# A minibinder on the strands of a sulfatase-like hydrolase/transferase

The minibinder covered a largely hydrophobic surface of β-strands, with flanking helices and loops, on a sulfatase-like hydrolase/transferase from Enterobacteriaceae. Nothing was measured: all structures and effects came from computational prediction.

Target sequence: HQEGVLDIIQRAGINVLWNDNDGGCKGACDRVPHQNVTALNLPGQCINGECYDEVLFHGLEEYINNLQGDGVIVLHTIGSHGPTYYNRYPPQFRKFTPTCDTNEIQTCSKEQLVNTYDNTLVYVDYIVDKAINLLKEHQEKFNTSLVY

Starting binder, 73 residues: QLVLDKDSLLLLISLAKKVKVENDPDKPGSLKITLEDKKGKKKEFSVSLKGIKGYYVYNFINGKETKEYFEVN

Structure prediction before any mutation:
Amino acid sequence: HQEGVLDIIQRAGINVLWNDNDGGCKGACDRVPHQNVTALNLPGQCINGECYDEVLFHGLEEYINNLQGDGVIVLHTIGSHGPTYYNRYPPQFRKFTPTCDTNEIQTCSKEQLVNTYDNTLVYVDYIVDKAINLLKEHQEKFNTSLVY
Amino acid sequence: QLVLDKDSLLLLISLAKKVKVENDPDKPGSLKITLEDKKGKKKEFSVSLKGIKGYYVYNFINGKETKEYFEVN
């Protein structure tokens, strides 16, 4: 009988969706609609089973357009998780160089580590901005909110 | 309770008139969720956040855009 916040929201008749890019929801989404976006195998979005967070937005525009009633969407990003920090962002977000391009981070200089982590933050900012723009596109139909 | 990881981000998106998510003014660092159940009754509850220093609430309500930062603790 352990109900989480998403279960309560769903029981009230509000649609819930959890899109996951970070190994699961630790039980928080077990009884609501959810998916692991790495399983979509989108071309050019994944390296060695790790995907860029932009994959979380796949299909969301159509989901929102077809939404019957109100909705709550959770995007569980991989964000700035290591040790493969260099896989968190695509090449156009490699703004600070030199970078640490190996999972053996102890072989990298402090400069390389800081730059690589800062590049992950640039990409996270882009992901947040993408979420904001998604909400702007639907503000005529919905009052929209983002908590991050 | 939602647990947030500083290196990993949860984006909680609300597209609704029957649910509202905002900072809880009576419990600093908590979210207040207001919802209308299937019987039309409005309910409020507070959701405690853990593992983060703070969070942003970004709203588009009646064409007005607001963004506010709230500290947890």
């Amino acid at each position: 009988h352990q109900e989480g916040v998403l279960d309560i929201i769903q029981r009230a008749g509000i649609n819930v969706l959890w899109n996951d890019n970070d190994g699961g929801c630790k039980g928080a989404c077990d009884r609501v609609p959810h998916q692991n976006v790495t399983a979509l195998n989108l071309p050019g979005q994944c390296i060695n089973g790790e995907c860029y967070d932009e994959v979380l937005f796949h299909g969301l525009e159509e989901y929102i357009n077809n939404l019957q009633g109100d909705g709550v969407i959770v995007l569980h990003t991989i964000g700035s998780h290591g040790p493969t920090y260099y896989n968190r962002y695509p090449p156009q977000f490699r703004k600070f160089t030199p970078t640490c391009d190996t999972n053996e981070i102890q072989t990298c200089s402090k400069e390389q580590l800081v730059n690589t982590y800062d590049n992950t933050l640039v990409y996270v900012d882009y992901i947040v901005d993408k979420a904001i723009n998604l909400l702007k596109e639907h503000q005529e139909k919905f009052n929209t909110s983002l908590v991050y | 309770q939602l647990v947030l990881d500083k290196d990993s981000l949860l984006l909680l998106i609300s597209l609704a008139k029957k649910v509202k998510v905002e900072n809880d003014p009576d419990k600093p660092g908590s979210l207040k969720i207001t919802l209308e159940d299937k019987k039309g009754k409005k309910k409020e509850f507070s959701v405690s956040l853990k593992g983060i220093k703070g969070y942003y609430v970004y709203n588009f309500i009646n064409g007005k855009e607001t963004k506010e930062y709230f500290e947890v603790n």

Each mutant was built on and compared with the template, the best design so far. Substituted residues belonged to the binder, and the partners they touched to the target.

## 1. L35F

Leu35, on the binder's fourth strand, lay against target Ile9 and Ala12. Predicted binding after L35F was about the same, and the template stood. The ring kept Ala12 and exchanged Ile9 for Ile14, apparently an even hydrophobic trade.

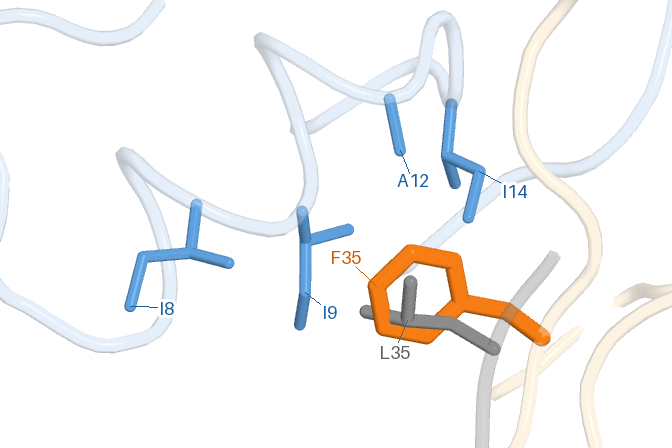
L35F near target Ile9, Ala12 and Ile14, with the old side chain gray, the new orange and target residues blue. The close-ups each come from a single predicted structure, whose polar contacts are dashed; the text goes by what most predictions agree on, which may be fewer bonds.

## 2. I13L, S14N, V57Y

On the second strand, Ile13 contacted Ile73, Leu75 and Leu135, and Ser14 paired with the Ser145 backbone. Val57 grazed Leu146 and Val147. The mutant was computed to be roughly equivalent and was set aside. Leu13 added Leu146, Asn14 gained a hydrogen bond to Ser145, and Tyr57 covered Ser145 and Val147. Losses elsewhere may have offset these gains.

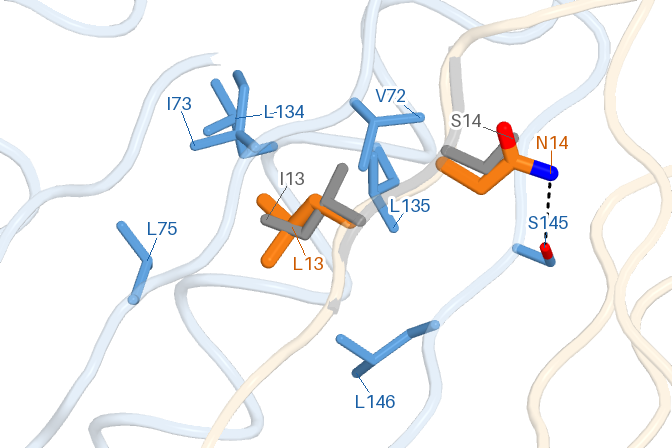
I13L and S14N near target Ile73, Leu75 and Ser145.

## 3. L10D, V19A, K67R

Leu10 rested on Trp18 and His76, Val19 brushed Ile14 and Val72, and Lys67 hydrogen-bonded to Tyr148. With these substitutions, binding was expected to decrease, so the template remained. No reliable complex emerged. Burying an aspartate against Trp18 was a plausible cost, though untested alone.

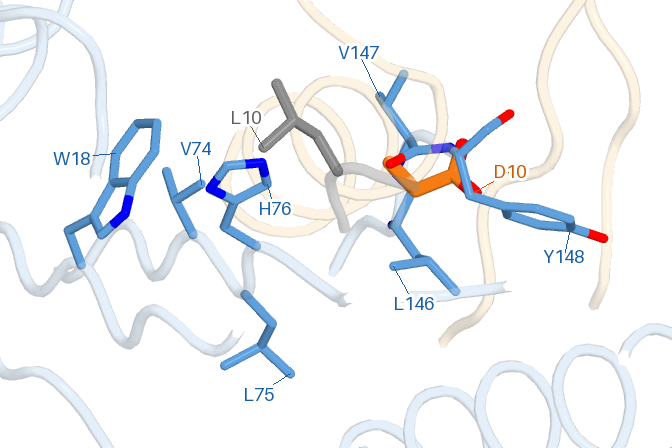
L10D, overlaid on the template's pose, near target Trp18 and His76.

## 4. S8L, L11I, S14A

Ser8 hydrogen-bonded to Asp22 and Thr77, Leu11 contacted Leu75, Thr77, Leu146 and Tyr148, and Ser14 paired with Ser145. The modelled complex was about equally stable, leaving the template unchanged. Leu8 traded hydrogen bonds for packing against Trp18, Lys26 and His76, while Ile11 lost Tyr148. Positions 11 and 14 kept their backbone pairing, which probably explained the tolerance.

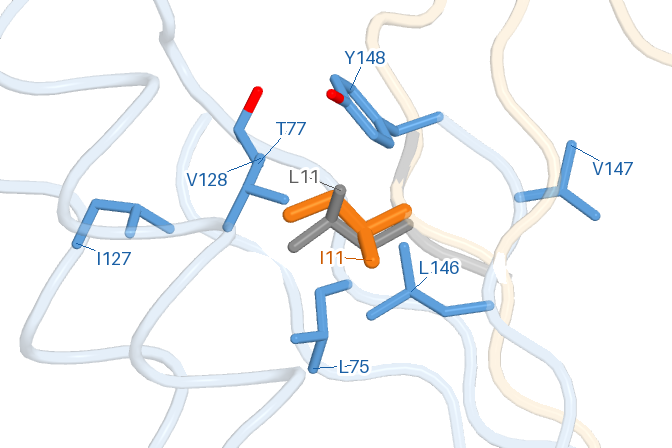
L11I near target Leu75, Thr77, Leu146 and Tyr148.

## 5. E36D, V57Q, E65D

Glu36 lay just within reach of Ala12, Val57 of Leu146 and Val147, and Glu65 of Lys136. The mutant was predicted to perform far worse than the template and was discarded. Its placement was uncertain, which such faint contacts did not explain. Aspartate's poor fit to β-strands may have mattered.

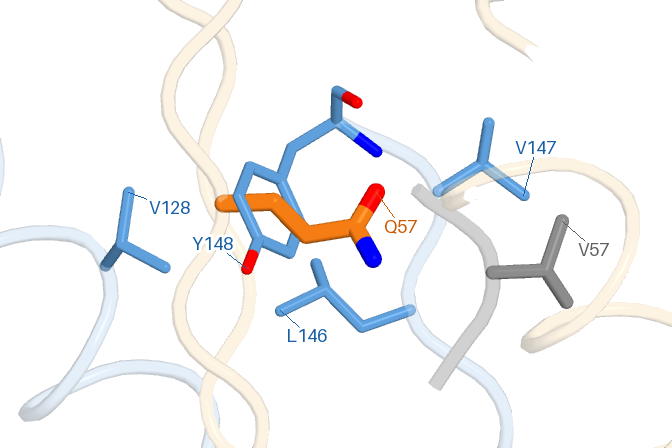
V57Q, overlaid on the template's pose, near target Leu146 and Val147.

## 6. V19A, L31F, D37K

Leu31 leaned on Val147, while Val19 skimmed Ile14 and Val72, and Asp37 skimmed Ala12. Predicted binding was far weaker, and the template was kept. The complex could not be modelled with confidence. V19A also occurred in mutant 3, suggesting a role for valine in the binder's fold without proving one.

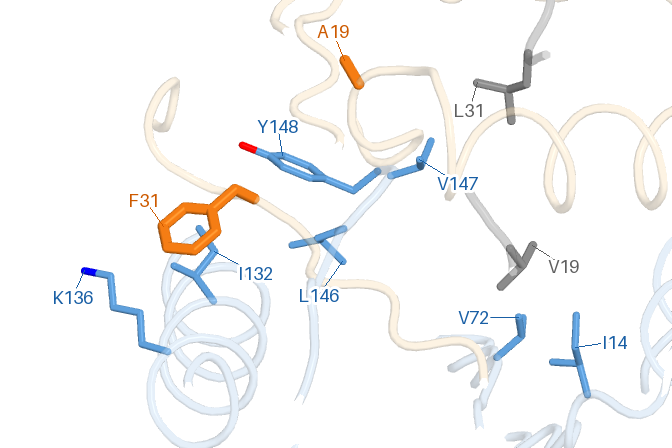
L31F and V19A, overlaid on the template's pose, near target Ile14, Val72 and Val147.

## 7. L10R, I13K, F60A

Leu10 covered Trp18 and His76, and Ile13 met Ile73, Leu75 and Leu135. Phe60 lay along a target helix at Ile132, Leu135, Lys136 and Gln139. The mutant was computed to be far worse and was dropped. No dependable pose was found. Two new charges and a missing ring probably disrupted the hydrophobic interface, in unknown shares.

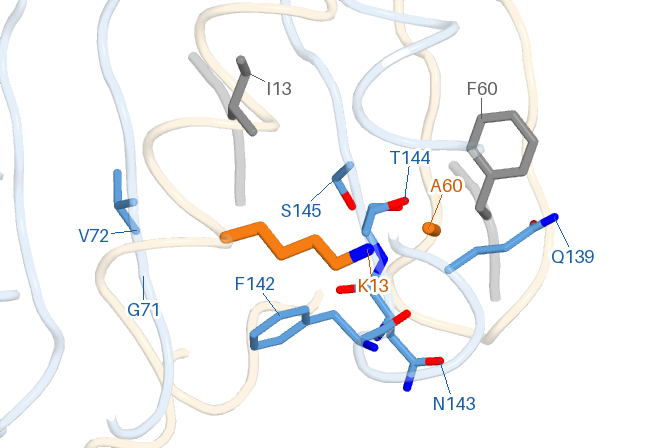
I13K and F60A, overlaid on the template's pose, near target Val72, Gln139 and Thr144.

## 8. L15N

Leu15, in the loop after the second strand, contacted Ile64, Ile73, Phe142 and Thr144 and paired with Gly71. With L15N, binding was expected to increase greatly, and this mutant became the template.

Asn15 touched Phe142, and its backbone hydrogen-bonded to Asp70. The pose shifted, with binder Asp7 replacing Leu9 as the backbone partner of Thr77, consistent with the strand sliding by two residues. Asparagine, poorly suited to the hydrophobic pocket, probably favored this register by leaving the pocket to binder Ile13.

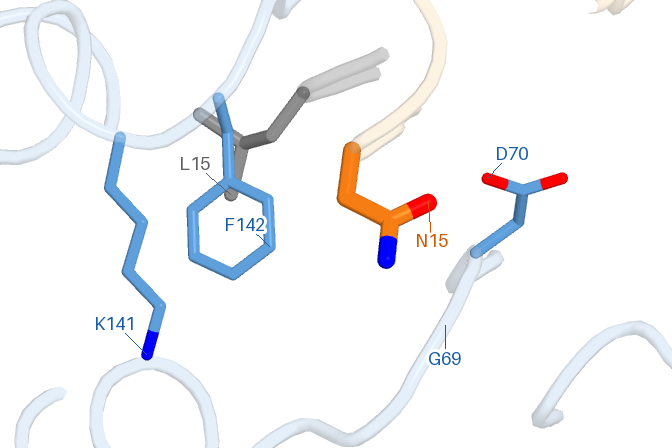
L15N near target Asp70 and Phe142, with the old binder overlaid on the new pose.

## 9. D7N, Y58E, N59Q

Asp7 bonded to Thr77 and His81 but sat near the like charge of Asp22. On the sixth strand, Tyr58 touched Ile132 and paired with Leu146, and Asn59 hydrogen-bonded to Ser145. The modelled complex became more stable, and all three substitutions were carried forward.

Asn7 hydrogen-bonded to Asp22, Glu58 preserved the tyrosine's contacts, and Gln59 added packing against Ser145. Binder Lys43 gained a salt bridge to Asp70. Relief of charge repulsion was a likely contributor, although D7N was never isolated.

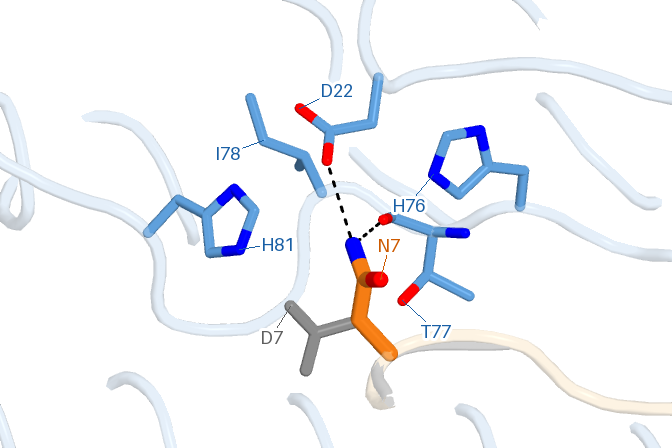
D7N near target Asp22, Thr77 and His81.

## 10. S8W, L9W, L12S

Ser8 now made only glancing contacts. Leu9 lay against Leu75, Thr77 and Tyr148, and Leu12 against Ser145. The mutant was predicted to perform worse than the template and was not retained. Trp8 reached Trp18 and His76, and Trp9 reached Val124, Ile127 and Val128. However, Ser12 lost its packing, and binder Leu4 left Trp18 and Val74, perhaps displaced by Trp8.

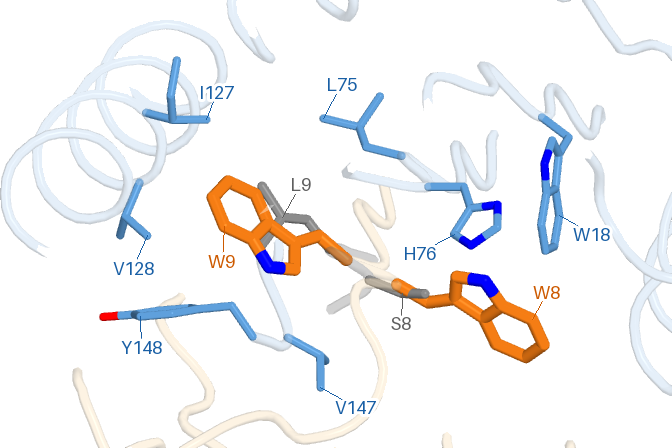
L9W and S8W near target Trp18, His76, Ile127 and Val128.

## 11. Q1G, L49M, I52R

Gln1 grazed Val5, Leu49 rested on Tyr148, and Ile52, in a loop, had no lasting partner. Predicted binding was stronger, and the mutant became the template. Gly1 remained peripheral, Met49 moved onto Val147, and Arg52 hydrogen-bonded to the Tyr148 backbone. That long, polar reach may have secured the end of the target strand, though credit could not be apportioned.

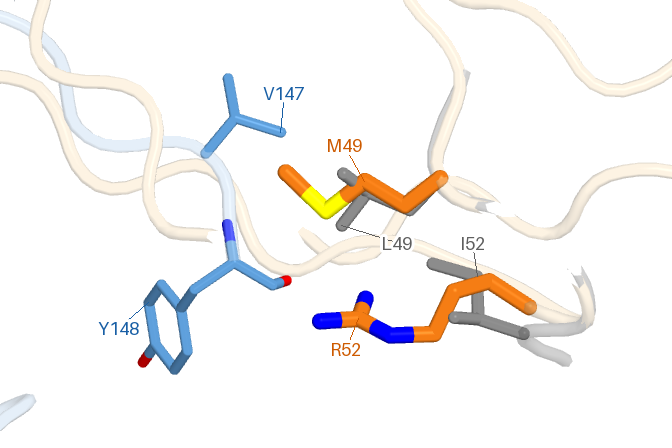
L49M and I52R near target Val147 and Tyr148.

## 12. Q59N

Gln59 both packed against and hydrogen-bonded to Ser145. The reversion was computed to be about equivalent, so glutamine stayed. Asn59 kept only the hydrogen bond, suggesting that the extra packing had added little to mutant 9.

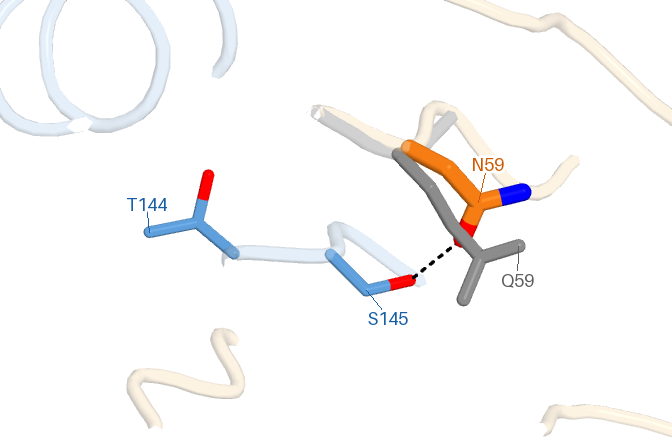
Q59N near target Thr144 and Ser145.

## 13. L2F, Y55R, Q59S

Leu2 touched Leu6, Tyr55 touched Val147, and Gln59 engaged Ser145. Binding was expected to decrease, and the template remained. Ser59 preserved its contacts, and Arg55 touched Val147 and Tyr148. Phe2 moved onto Val5 and Trp18, while binder Leu4 again lost Trp18 and Val74, possibly crowded out by the ring.

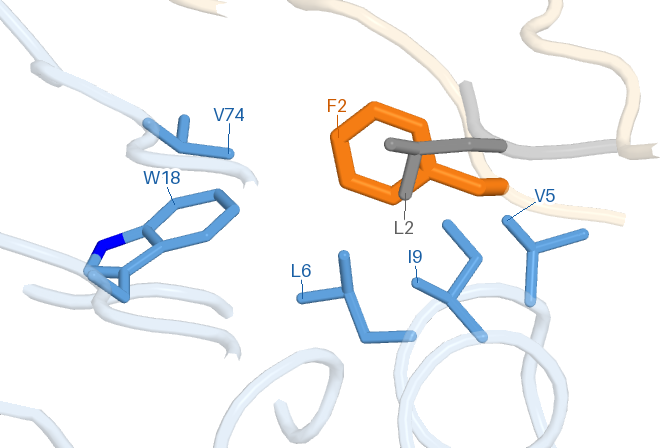
L2F near target Val5, Leu6 and Trp18.

## 14. G1F, L10W, L12H

Gly1 hardly reached Val5. Leu10 now lay against Val72 and Val147, and Leu12 against Ser145. The modelled complex was far less stable, and the mutant was discarded. Phe1 found no steady partner, Trp10 added Leu6, Ile9 and Val74, and His12 turned to Val72. Binder Ile13 lost Thr144, and binder Leu35 lost Ile14 and Asp70, suggesting that the added bulk unsettled the interface.

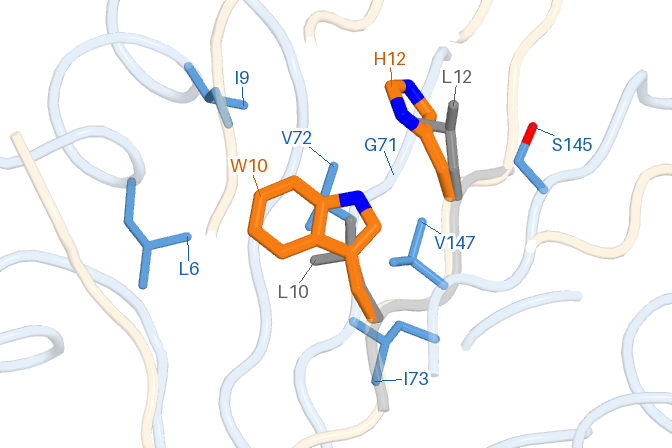
L10W and L12H near target Val72, Ser145 and Val147.

## 15. L4M, A16F, F45Y

Leu4 covered Trp18 and Val74, the Ala16 backbone bonded to Asn143, and Phe45 nestled among Ile9, Ile14 and Val72. The mutant was predicted to perform far worse and was dropped. Phe16 added contact with Asp70, but Met4 lost Trp18 and Tyr45 kept only Ile9. Its hydroxyl probably suited this nonpolar patch poorly, although the other substitutions may have contributed.

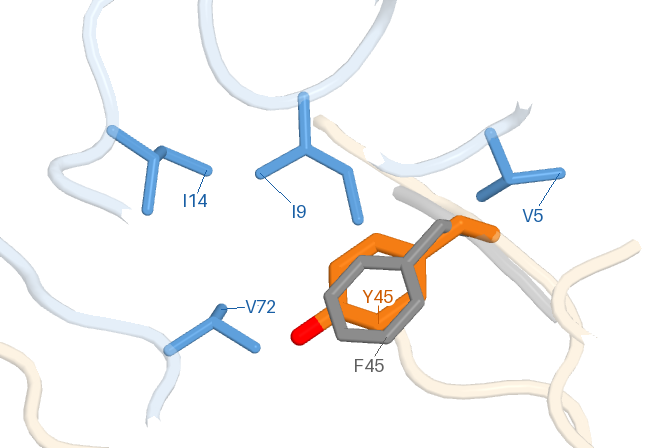
F45Y near target Ile9, Ile14 and Val72.

## 16. I13L, N15Q, L35R

Ile13 now sat among Ile64, Leu67, Ile73, Leu135, Phe142 and Thr144. Asn15 met Asp70 and Phe142, and Leu35 touched Ile14 and Asp70. Predicted binding was weaker, so the template stood. Leu13 lost Leu67, and Gln15 changed little. Arg35 formed a salt bridge with Asp70, but binder Lys43 lost Gly13 and Ile14, perhaps through competition between the cations. I13L had been tolerated in mutant 2, but in a different site.

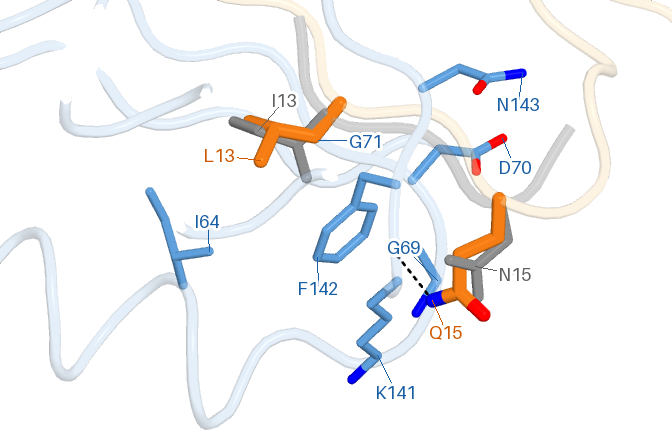
I13L and N15Q near target Ile64, Asp70 and Phe142.

## What the predictions favored

The best design was mutant 11, carrying Q1G, D7N, L15N, L49M, I52R, Y58E and N59Q. It had a confidently modelled interface and was predicted to bind far better than the starting binder.

Final sequence: GLVLDKNSLLLLISNAKKVKVENDPDKPGSLKITLEDKKGKKKEFSVSMKGRKGYYVEQFINGKETKEYFEVN

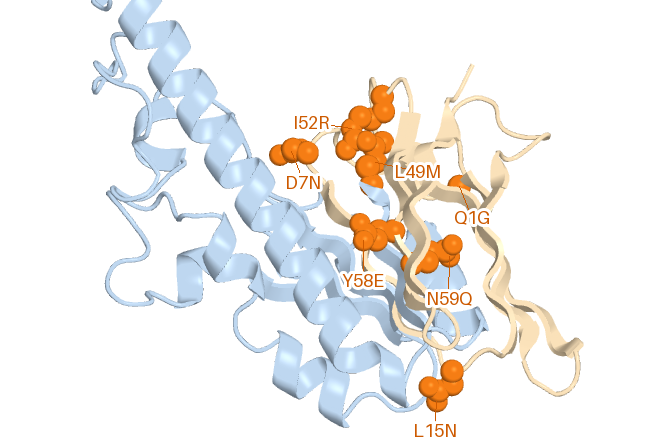
The final complex, with the target pale blue, the binder pale orange and side chains differing from the start as orange spheres.

The predictions favored a binder strand paired between target Gly71–Thr77 and Asn143–Val147, with a second pairing along Thr144–Tyr148. Aliphatic side chains at binder positions 9 to 13 carried the center, with Ile13 in the pocket by target Phe142 and asparagine at position 15 apparently setting the register. Around them, binder Leu4 covered Trp18 and Val74, Phe45 covered Ile9, Ile14 and Val72, and Phe60 lay along the helix bearing Leu135.

At the rim, the favored design offered neutral Asn7 to target Asp22, Lys43 to Asp70 and Arg52 to the Tyr148 backbone. Judging from combined substitutions, the features to avoid were charges or large rings in the central strand, a hydroxyl at binder position 45, and bulk that displaced Leu4. New contacts often brought no predicted benefit when established ones were lost.